# Engineering a minibinder against a putative bacterial HTH-type transcriptional regulator

Target sequence: MDVTGDDLLKMLTALSNPHRLRIVGVLSAERDYVSRLAVRLGMSRPLLHMHLARLEAAGLIEGSLELSADGKAMKFFEVTPFALQLTPQTVAEAVKTLTDAATEK

Starting binder sequence: SARLFRREARRFIRRAERLRRAGDREAIRRLVRTEGSRVARLYRRLYAEAVAALESEESLESTLRRYMSREVVRLIDRAADGFEDAGIPPPF

Predicted starting complex, target first:
Amino acid sequence: MDVTGDDLLKMLTALSNPHRLRIVGVLSAERDYVSRLAVRLGMSRPLLHMHLARLEAAGLIEGSLELSADGKAMKFFEVTPFALQLTPQTVAEAVKTLTDAATEK
Amino acid sequence: SARLFRREARRFIRRAERLRRAGDREAIRRLVRTEGSRVARLYRRLYAEAVAALESEESLESTLRRYMSREVVRLIDRAADGFEDAGIPPPF
């Protein structure tokens, strides 16, 4: 099933930031929890939270709760098995289902 | 506002640290569910204000800094440690 224009736009928007690309890159190699991810990326927790929220809302990552051996709560994230094929043809097809020419707002 | 968040977060952090040193894990959990919840609500308001003020992707970090000073960020990190130590996921 082809991605809708709105879904394509959402996914591309979520990926249009160097921090979010790096987050996806790191998580694609191995799932990770928020505290370590923040340190590894040199990112404040609120900034990381904002980026993770955008990636999660676009369906590119998923969160889960786990407890460490010493009982600490760890919010893990991992990439979803998303795949995008971007060609002029797939974009042209996705445009057919784009619901609002003013979605740029 | 940020002032109320700082006050409540500092109080929560101090109390959580005392209970952690005492080894009273159940008391820490109760603190997180009460005072921690208040801190979480105040954080969500600051976060929502920053998101509502965001005008572009390029200004994301600068907008966030306007609503969340360096001290607020440090307090968020320390409050998150309290939640995690209690086995409760931080809402931030």

The target was a putative helix-turn-helix (HTH) transcriptional regulator, and the binder was a helical protein of 92 residues. The site centred on a target helix that presented Pro46, Leu47, His49 and Met50 for packing, with the positively charged Arg45 and Arg54 at either end of that stretch. It extended to the target's Arg20 and Ser35 on other helices, and to a strand carrying Lys72 and Ala73.

All structures and outcomes were computed rather than measured, with changes in binding inferred from how a structure prediction model rated each interface. Each mutant was made by replacing binder residues in the running best and was then compared with it.

1. R25S/L60S/I76A shortened three side chains of the starting design. Arg25 had hydrogen-bonded to the target backbone at Asp70 and Gly71, Leu60 had rested against target Met50, and Ile76 against target Arg45 and Pro46. Predicted affinity was much lower, and the starting design was retained. The mutant could not be placed reliably on the target. Loss of hydrophobic packing was a plausible cause, although no single replacement could be blamed.

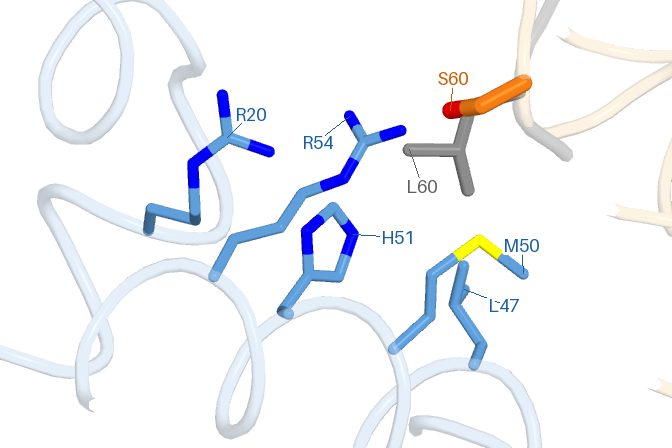
L60S laid onto the earlier pose, with the old side chain gray, the new one orange, and target Arg20, Leu47, Met50, His51 and Arg54 blue. These views use one predicted model apiece and draw its polar contacts as dashes; a bond that most other predictions lack is treated as absent in the text.

2. L54I altered a loop leucine that had only grazed target Arg54. The replacement was predicted to strengthen binding, and this mutant became the running best. Ile54 lightly touched target Met50 and Arg54, while binder Glu57 gained a hydrogen bond to target Asn17. Branching closer to the backbone may have adjusted the loop and so positioned the nearby glutamate more favorably.

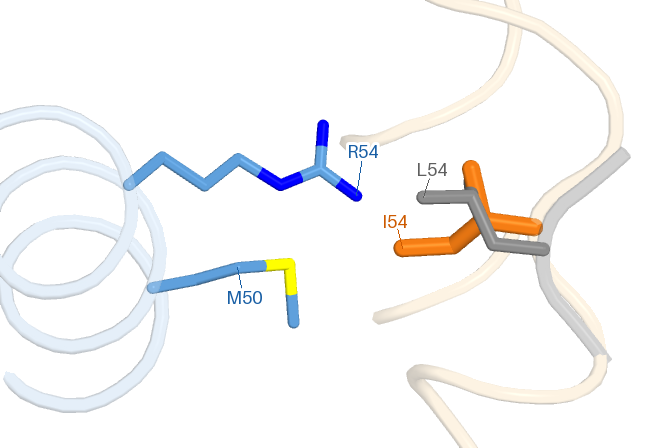
L54I beside target Met50 and Arg54.

3. Y43E/L64E/E84M involved three binder helices. Tyr43 had packed against and hydrogen-bonded to target His49, and Leu64 had contacted target Pro46 and Leu47. Glu84 had made a hydrogen bond to target Ser35, a salt bridge to target Arg45 and a backbone hydrogen bond to target Ala73. The mutant had far lower predicted affinity and was discarded. No dependable complex emerged. Putting charge against a nonpolar patch while removing a salt bridge probably contributed, but the effects were not separated.

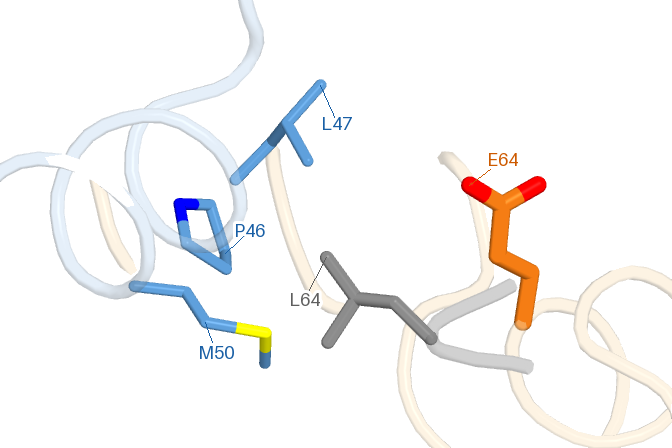
L64E superimposed on the earlier pose near target Pro46, Leu47 and Met50.

4. E57S replaced the glutamate that formed salt bridges with target Arg20 and Arg54 and a hydrogen bond with target Asn17. This alone was predicted to weaken binding greatly, so Glu57 stayed. The mutant's position on the target was uncertain. Serine, short and neutral, presumably could neither reach both arginines nor balance their charge.

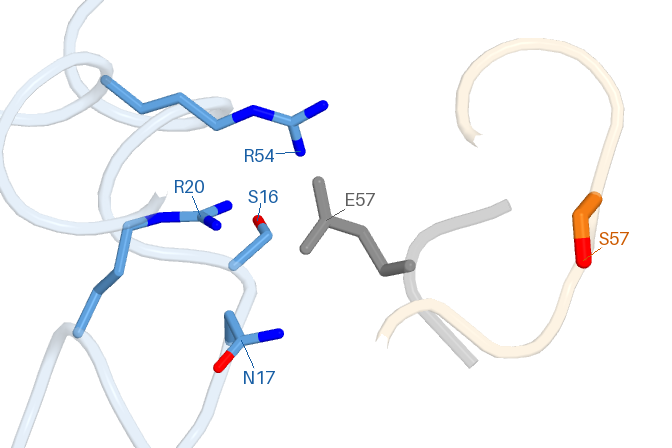
E57S laid onto the earlier pose among target Ser16, Asn17, Arg20 and Arg54.

5. L60W enlarged a leucine on the binder's third helix that lay against target Met50 and His51. Predicted affinity fell sharply, and leucine was kept. Trp60 held both contacts and also reached target Leu47, but binder Tyr43 no longer packed against target His49. The bulky indole may have disturbed the fit of the neighboring helix, costing more than its extra contact supplied.

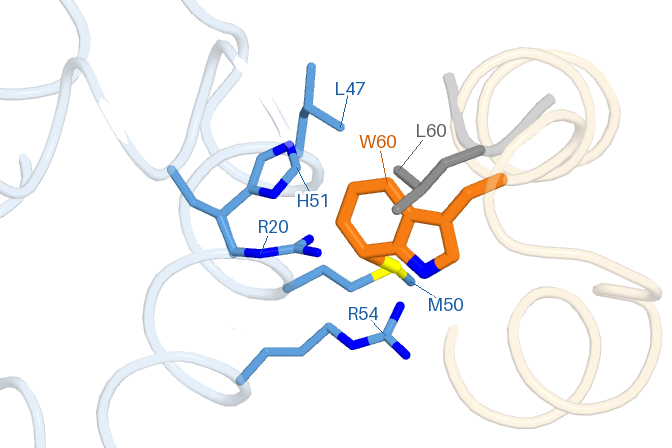
L60W with target Arg20, Leu47, Met50, His51 and Arg54.

6. Y47H/E57H put histidine in place of Tyr47, which had covered target His49 and Met50, and of Glu57, the partner of target Asn17, Arg20 and Arg54. The pair was predicted to weaken binding severely and was dropped. The model found no trustworthy bound arrangement. Given mutant 4, losing the carboxylate could have been sufficient, which left the effect of His47 unknown.

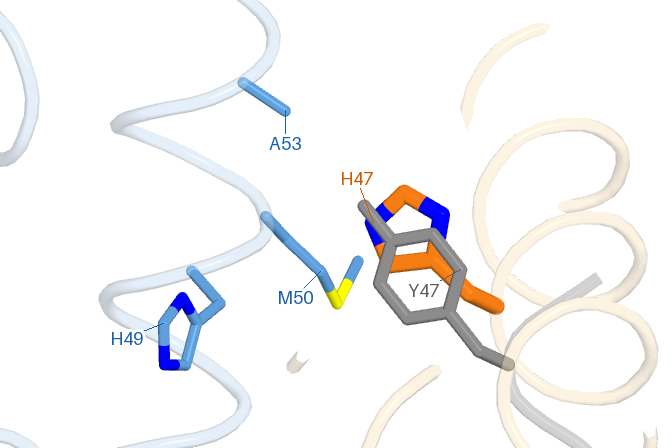
Y47H overlaid on the earlier pose beside target His49, Met50 and Ala53.

7. E84W exchanged the fourth-helix glutamate that engaged target Ser35, Arg45 and Ala73 for a large aromatic residue. Predicted affinity was far lower, and the running best stood. Trp84 lay against target Lys72 and Ala73 without the former polar bonds. Binder Asp77 gained a salt bridge to target Arg45 and binder Tyr47 a hydrogen bond to the backbone of target Met50, but both Tyr43 and Tyr47 lost contact with target His49. These distant changes suggested that Glu84 had helped to orient the whole binder.

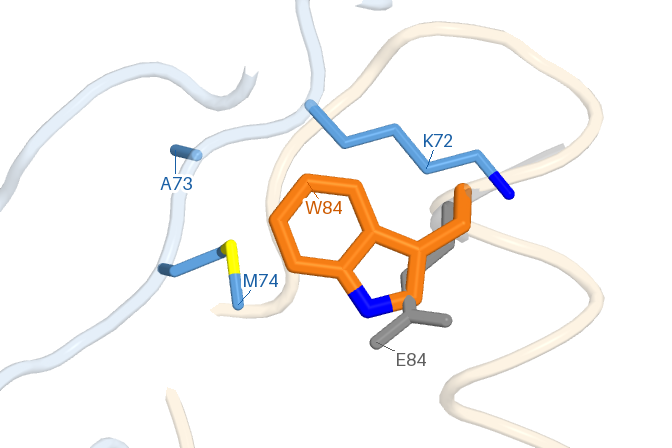
E84W near target Lys72, Ala73 and Met74, with the old binder laid onto the new pose.

8. E61V placed a nonpolar side chain where a third-helix glutamate had leaned on target Leu47. The result was a lower predicted affinity, and the replacement was not kept. Val61 still touched that leucine, yet binder Tyr43 and Tyr47 both lost their hold on target His49. Valine's branched shape, generally a poor fit for helices, may have shifted the packing.

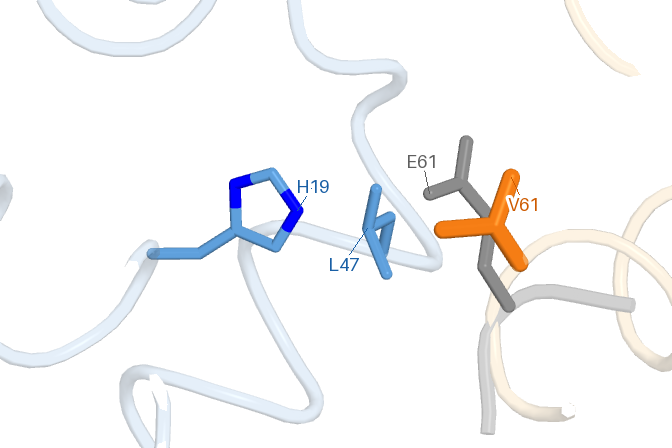
E61V next to target His19 and Leu47.

9. Y47F/M68F introduced two phenylalanines, one for the tyrosine over target His49 and Met50 and one for a loop methionine against target Pro46. Predicted affinity was higher, and both were carried forward. Each new residue kept its predecessor's partners, so the contacts did not reveal the source of the gain. Removing a hydroxyl may have made position 47 easier to bury, or a rigid ring may have suited the proline better than flexible methionine did.

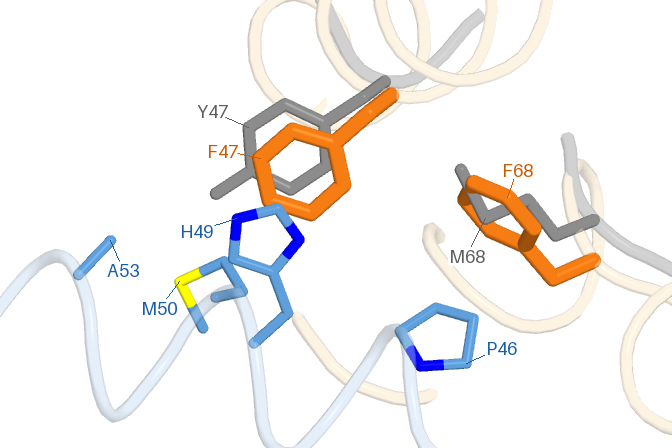
Y47F and M68F with target Pro46, His49, Met50 and Ala53.

10. E61Y put an aromatic ring in place of the glutamate adjoining target Leu47. It was predicted to weaken binding substantially, and Glu61 remained. Tyr61 contacted the same leucine, leaving no evident explanation in the contacts. Together with mutant 8, the result hinted that this position accommodated branched or bulky side chains poorly.

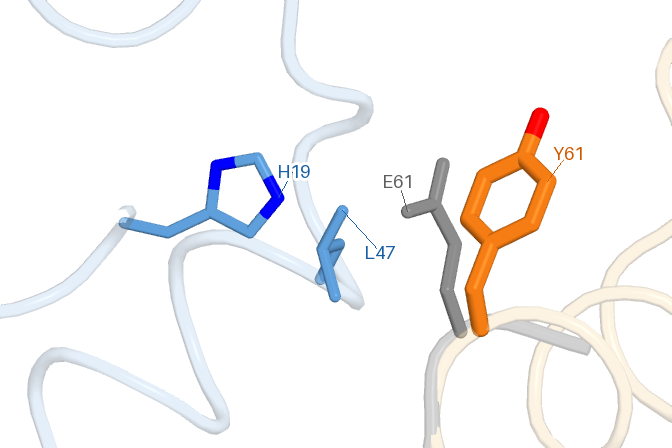
E61Y beside target His19 and Leu47.

11. E57R reversed the charge of the residue that bridged target Arg20 and Arg54 and bonded to target Asn17. With a much lower predicted affinity, the mutant was set aside. Its binding geometry could not be established, but repulsion from the two target arginines was a likely cause. Like the serine and histidine mutants, it pointed to a need for negative charge here.

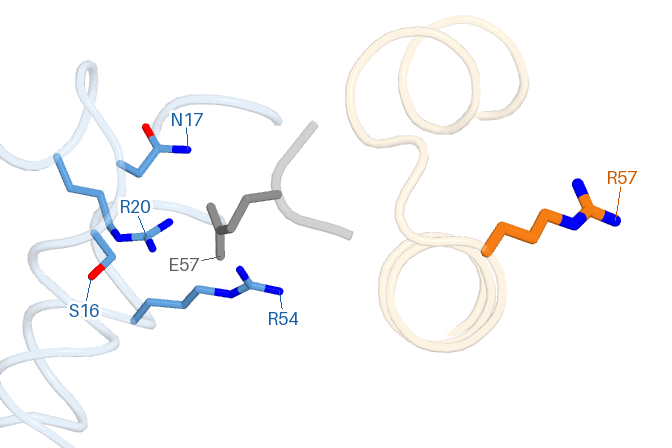
E57R placed on the earlier pose among target Ser16, Asn17, Arg20 and Arg54.

12. P90E changed a proline in the binder's C-terminal loop that had just brushed target Arg45. Predicted affinity was essentially unchanged, so the running best kept its proline. Glu90 packed against that arginine and formed a salt bridge with it. The benefit may have been offset by a more flexible tail, or limited because binder Glu84 already paired with the same charge.

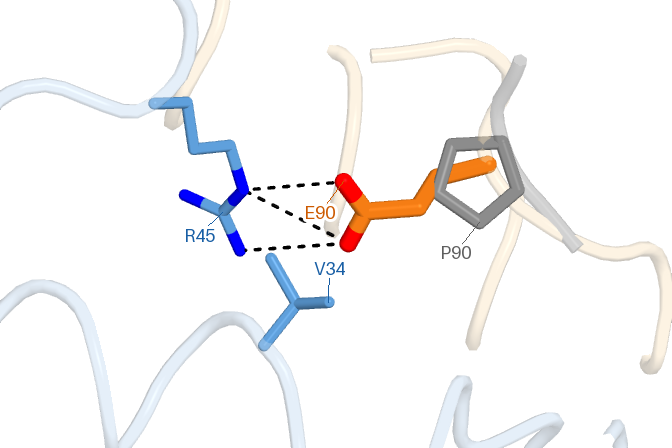
P90E near target Val34 and Arg45.

13. F68Y/F92K added a hydroxyl to the ring against target Pro46 and replaced the terminal phenylalanine, whose backbone had hydrogen-bonded to target Arg45. Predicted affinity dropped steeply, and neither replacement was retained. Tyr68 still met the proline. Lys92 contacted target His49 through packing and a backbone hydrogen bond, but lay close to target Lys75. Repulsion between the lysines was one possible cause, and burial of the new hydroxyl another.

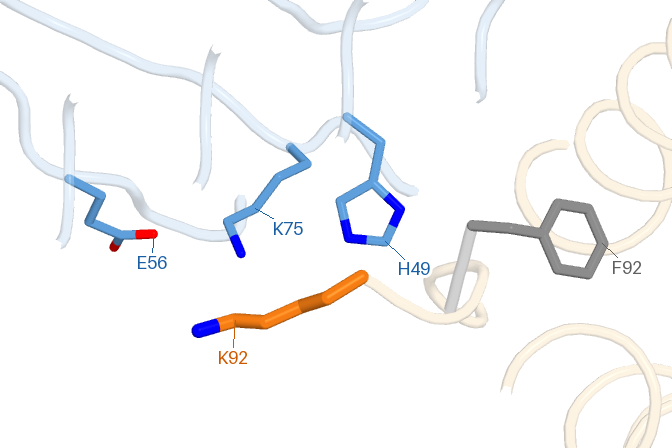
F92K with target His49, Glu56 and Lys75, the old binder overlaid on the new pose.

14. E61A/A80Y/F92Y trimmed the glutamate beside target Leu47 and put tyrosines at two positions that had contacted target Arg45, Ala80 by packing and Phe92 through its backbone. Binding was predicted to stay about the same, and the mutant was not adopted. Ala61 made no lasting contact, Tyr80 lay against target Val34 and Arg45, and Tyr92 met target His49. Binder Glu84 lost its salt bridge to target Arg45. Gains and losses may have cancelled.

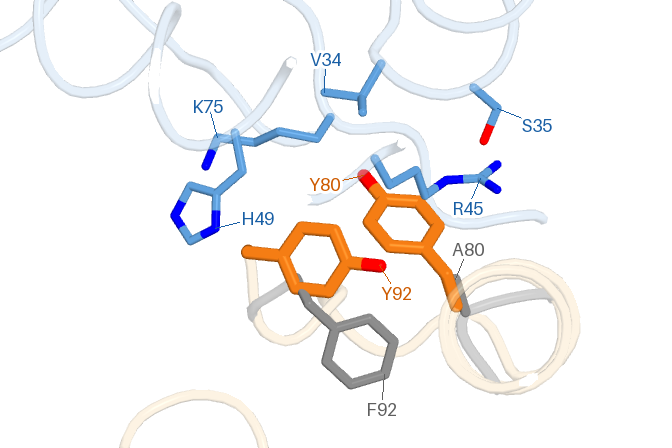
F92Y and A80Y among target Val34, Ser35, Arg45, His49 and Lys75.

15. G82A/I88F/F92Q altered the fourth helix and the tail. Gly82 had lacked a consistent target contact, Ile88 had grazed target Ala73, and the Phe92 backbone had bonded to target Arg45. The combination was predicted to strengthen binding and became the running best. Ala82 and Phe88 gained no partners, whereas Gln92 settled against target Val34 and His49. Either this new packing or alanine's greater helix propensity could have helped, but none of the three replacements was tested alone.

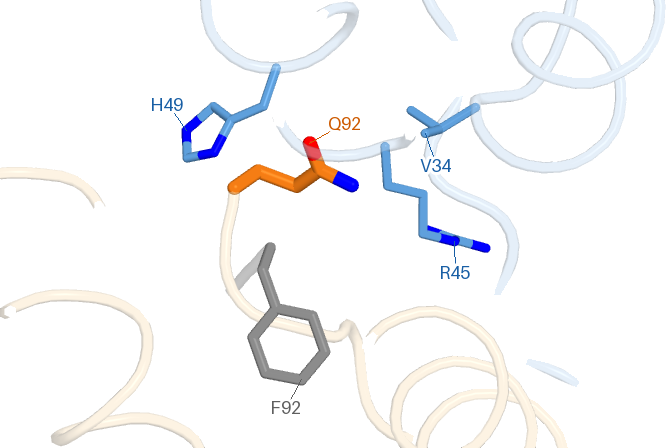
F92Q beside target Val34, Arg45 and His49.

16. I13V/V73N shortened a first-helix isoleucine with no persistent target contact and replaced a fourth-helix valine that now rested on target Ser44. Predicted affinity was much lower, and the mutant was rejected. Val13 stayed out of the interface, and Asn73 only skimmed target Ser44 and Pro46. Binder Phe47 gained contact with target Pro46, binder Leu60 traded target His51 for Leu47, and binder Tyr43 lost target His49. The polar asparagine may have unsettled the interface, although an effect of Val13 on the fold could not be excluded.

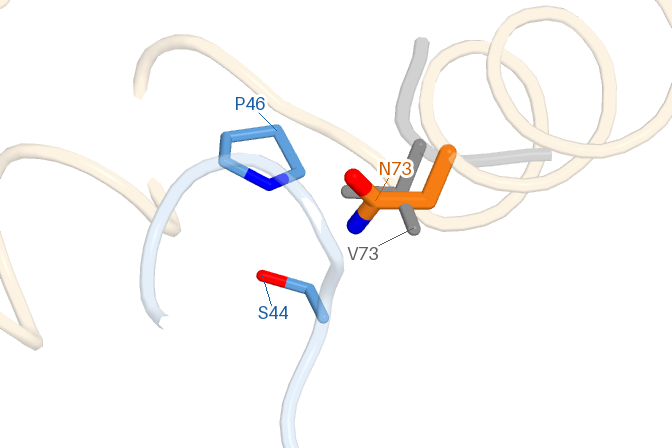
V73N near target Ser44 and Pro46.

The overall best was mutant 15, which differed from the start by Y47F/L54I/M68F/G82A/I88F/F92Q. Its predicted affinity was far higher than that of the starting design, and its interface was modelled with confidence.

Final binder sequence: SARLFRREARRFIRRAERLRRAGDREAIRRLVRTEGSRVARLYRRLFAEAVAAIESEESLESTLRRYFSREVVRLIDRAADAFEDAGFPPPQ

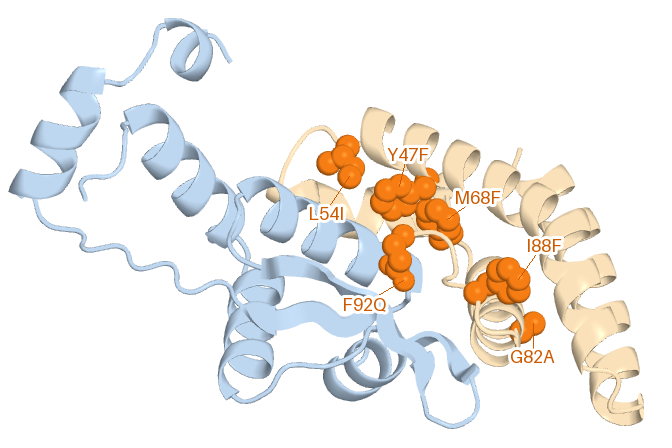
The final complex, with the target pale blue, the binder pale orange and the side chains that differ from the start as orange spheres.

For this target, the predictions favored a closely fitted hydrophobic centre flanked by acidic residues. Binder Glu57 paired with target Arg20 and Arg54 on one side. On the other, binder Glu84 engaged target Ser35, Arg45 and Ala73, with binder Asp77 sharing the arginine. Between them, binder Phe47, Val51, Ile54, Leu60 and Leu64 surrounded target Met50, binder Phe68 and Ile76 covered target Pro46, and binder Tyr43 hydrogen-bonded to target His49. At the edges, the favored binder kept a small nonpolar Val73, a neutral polar Gln92, and Glu61, which finally both touched target Leu47 and hydrogen-bonded to target His19. Several of these preferences rested only on combined replacements or modelled contacts.

The predictions most clearly disfavored replacing the binder's glutamates at 57 or 84, tryptophan at 60, and valine or tyrosine at 61. Less certainly, they argued against shrinking the hydrophobic centre or putting charge into it, asparagine at 73, and a positive side chain near target Lys75. Conservative changes around the existing contacts generally fared better than drastic ones.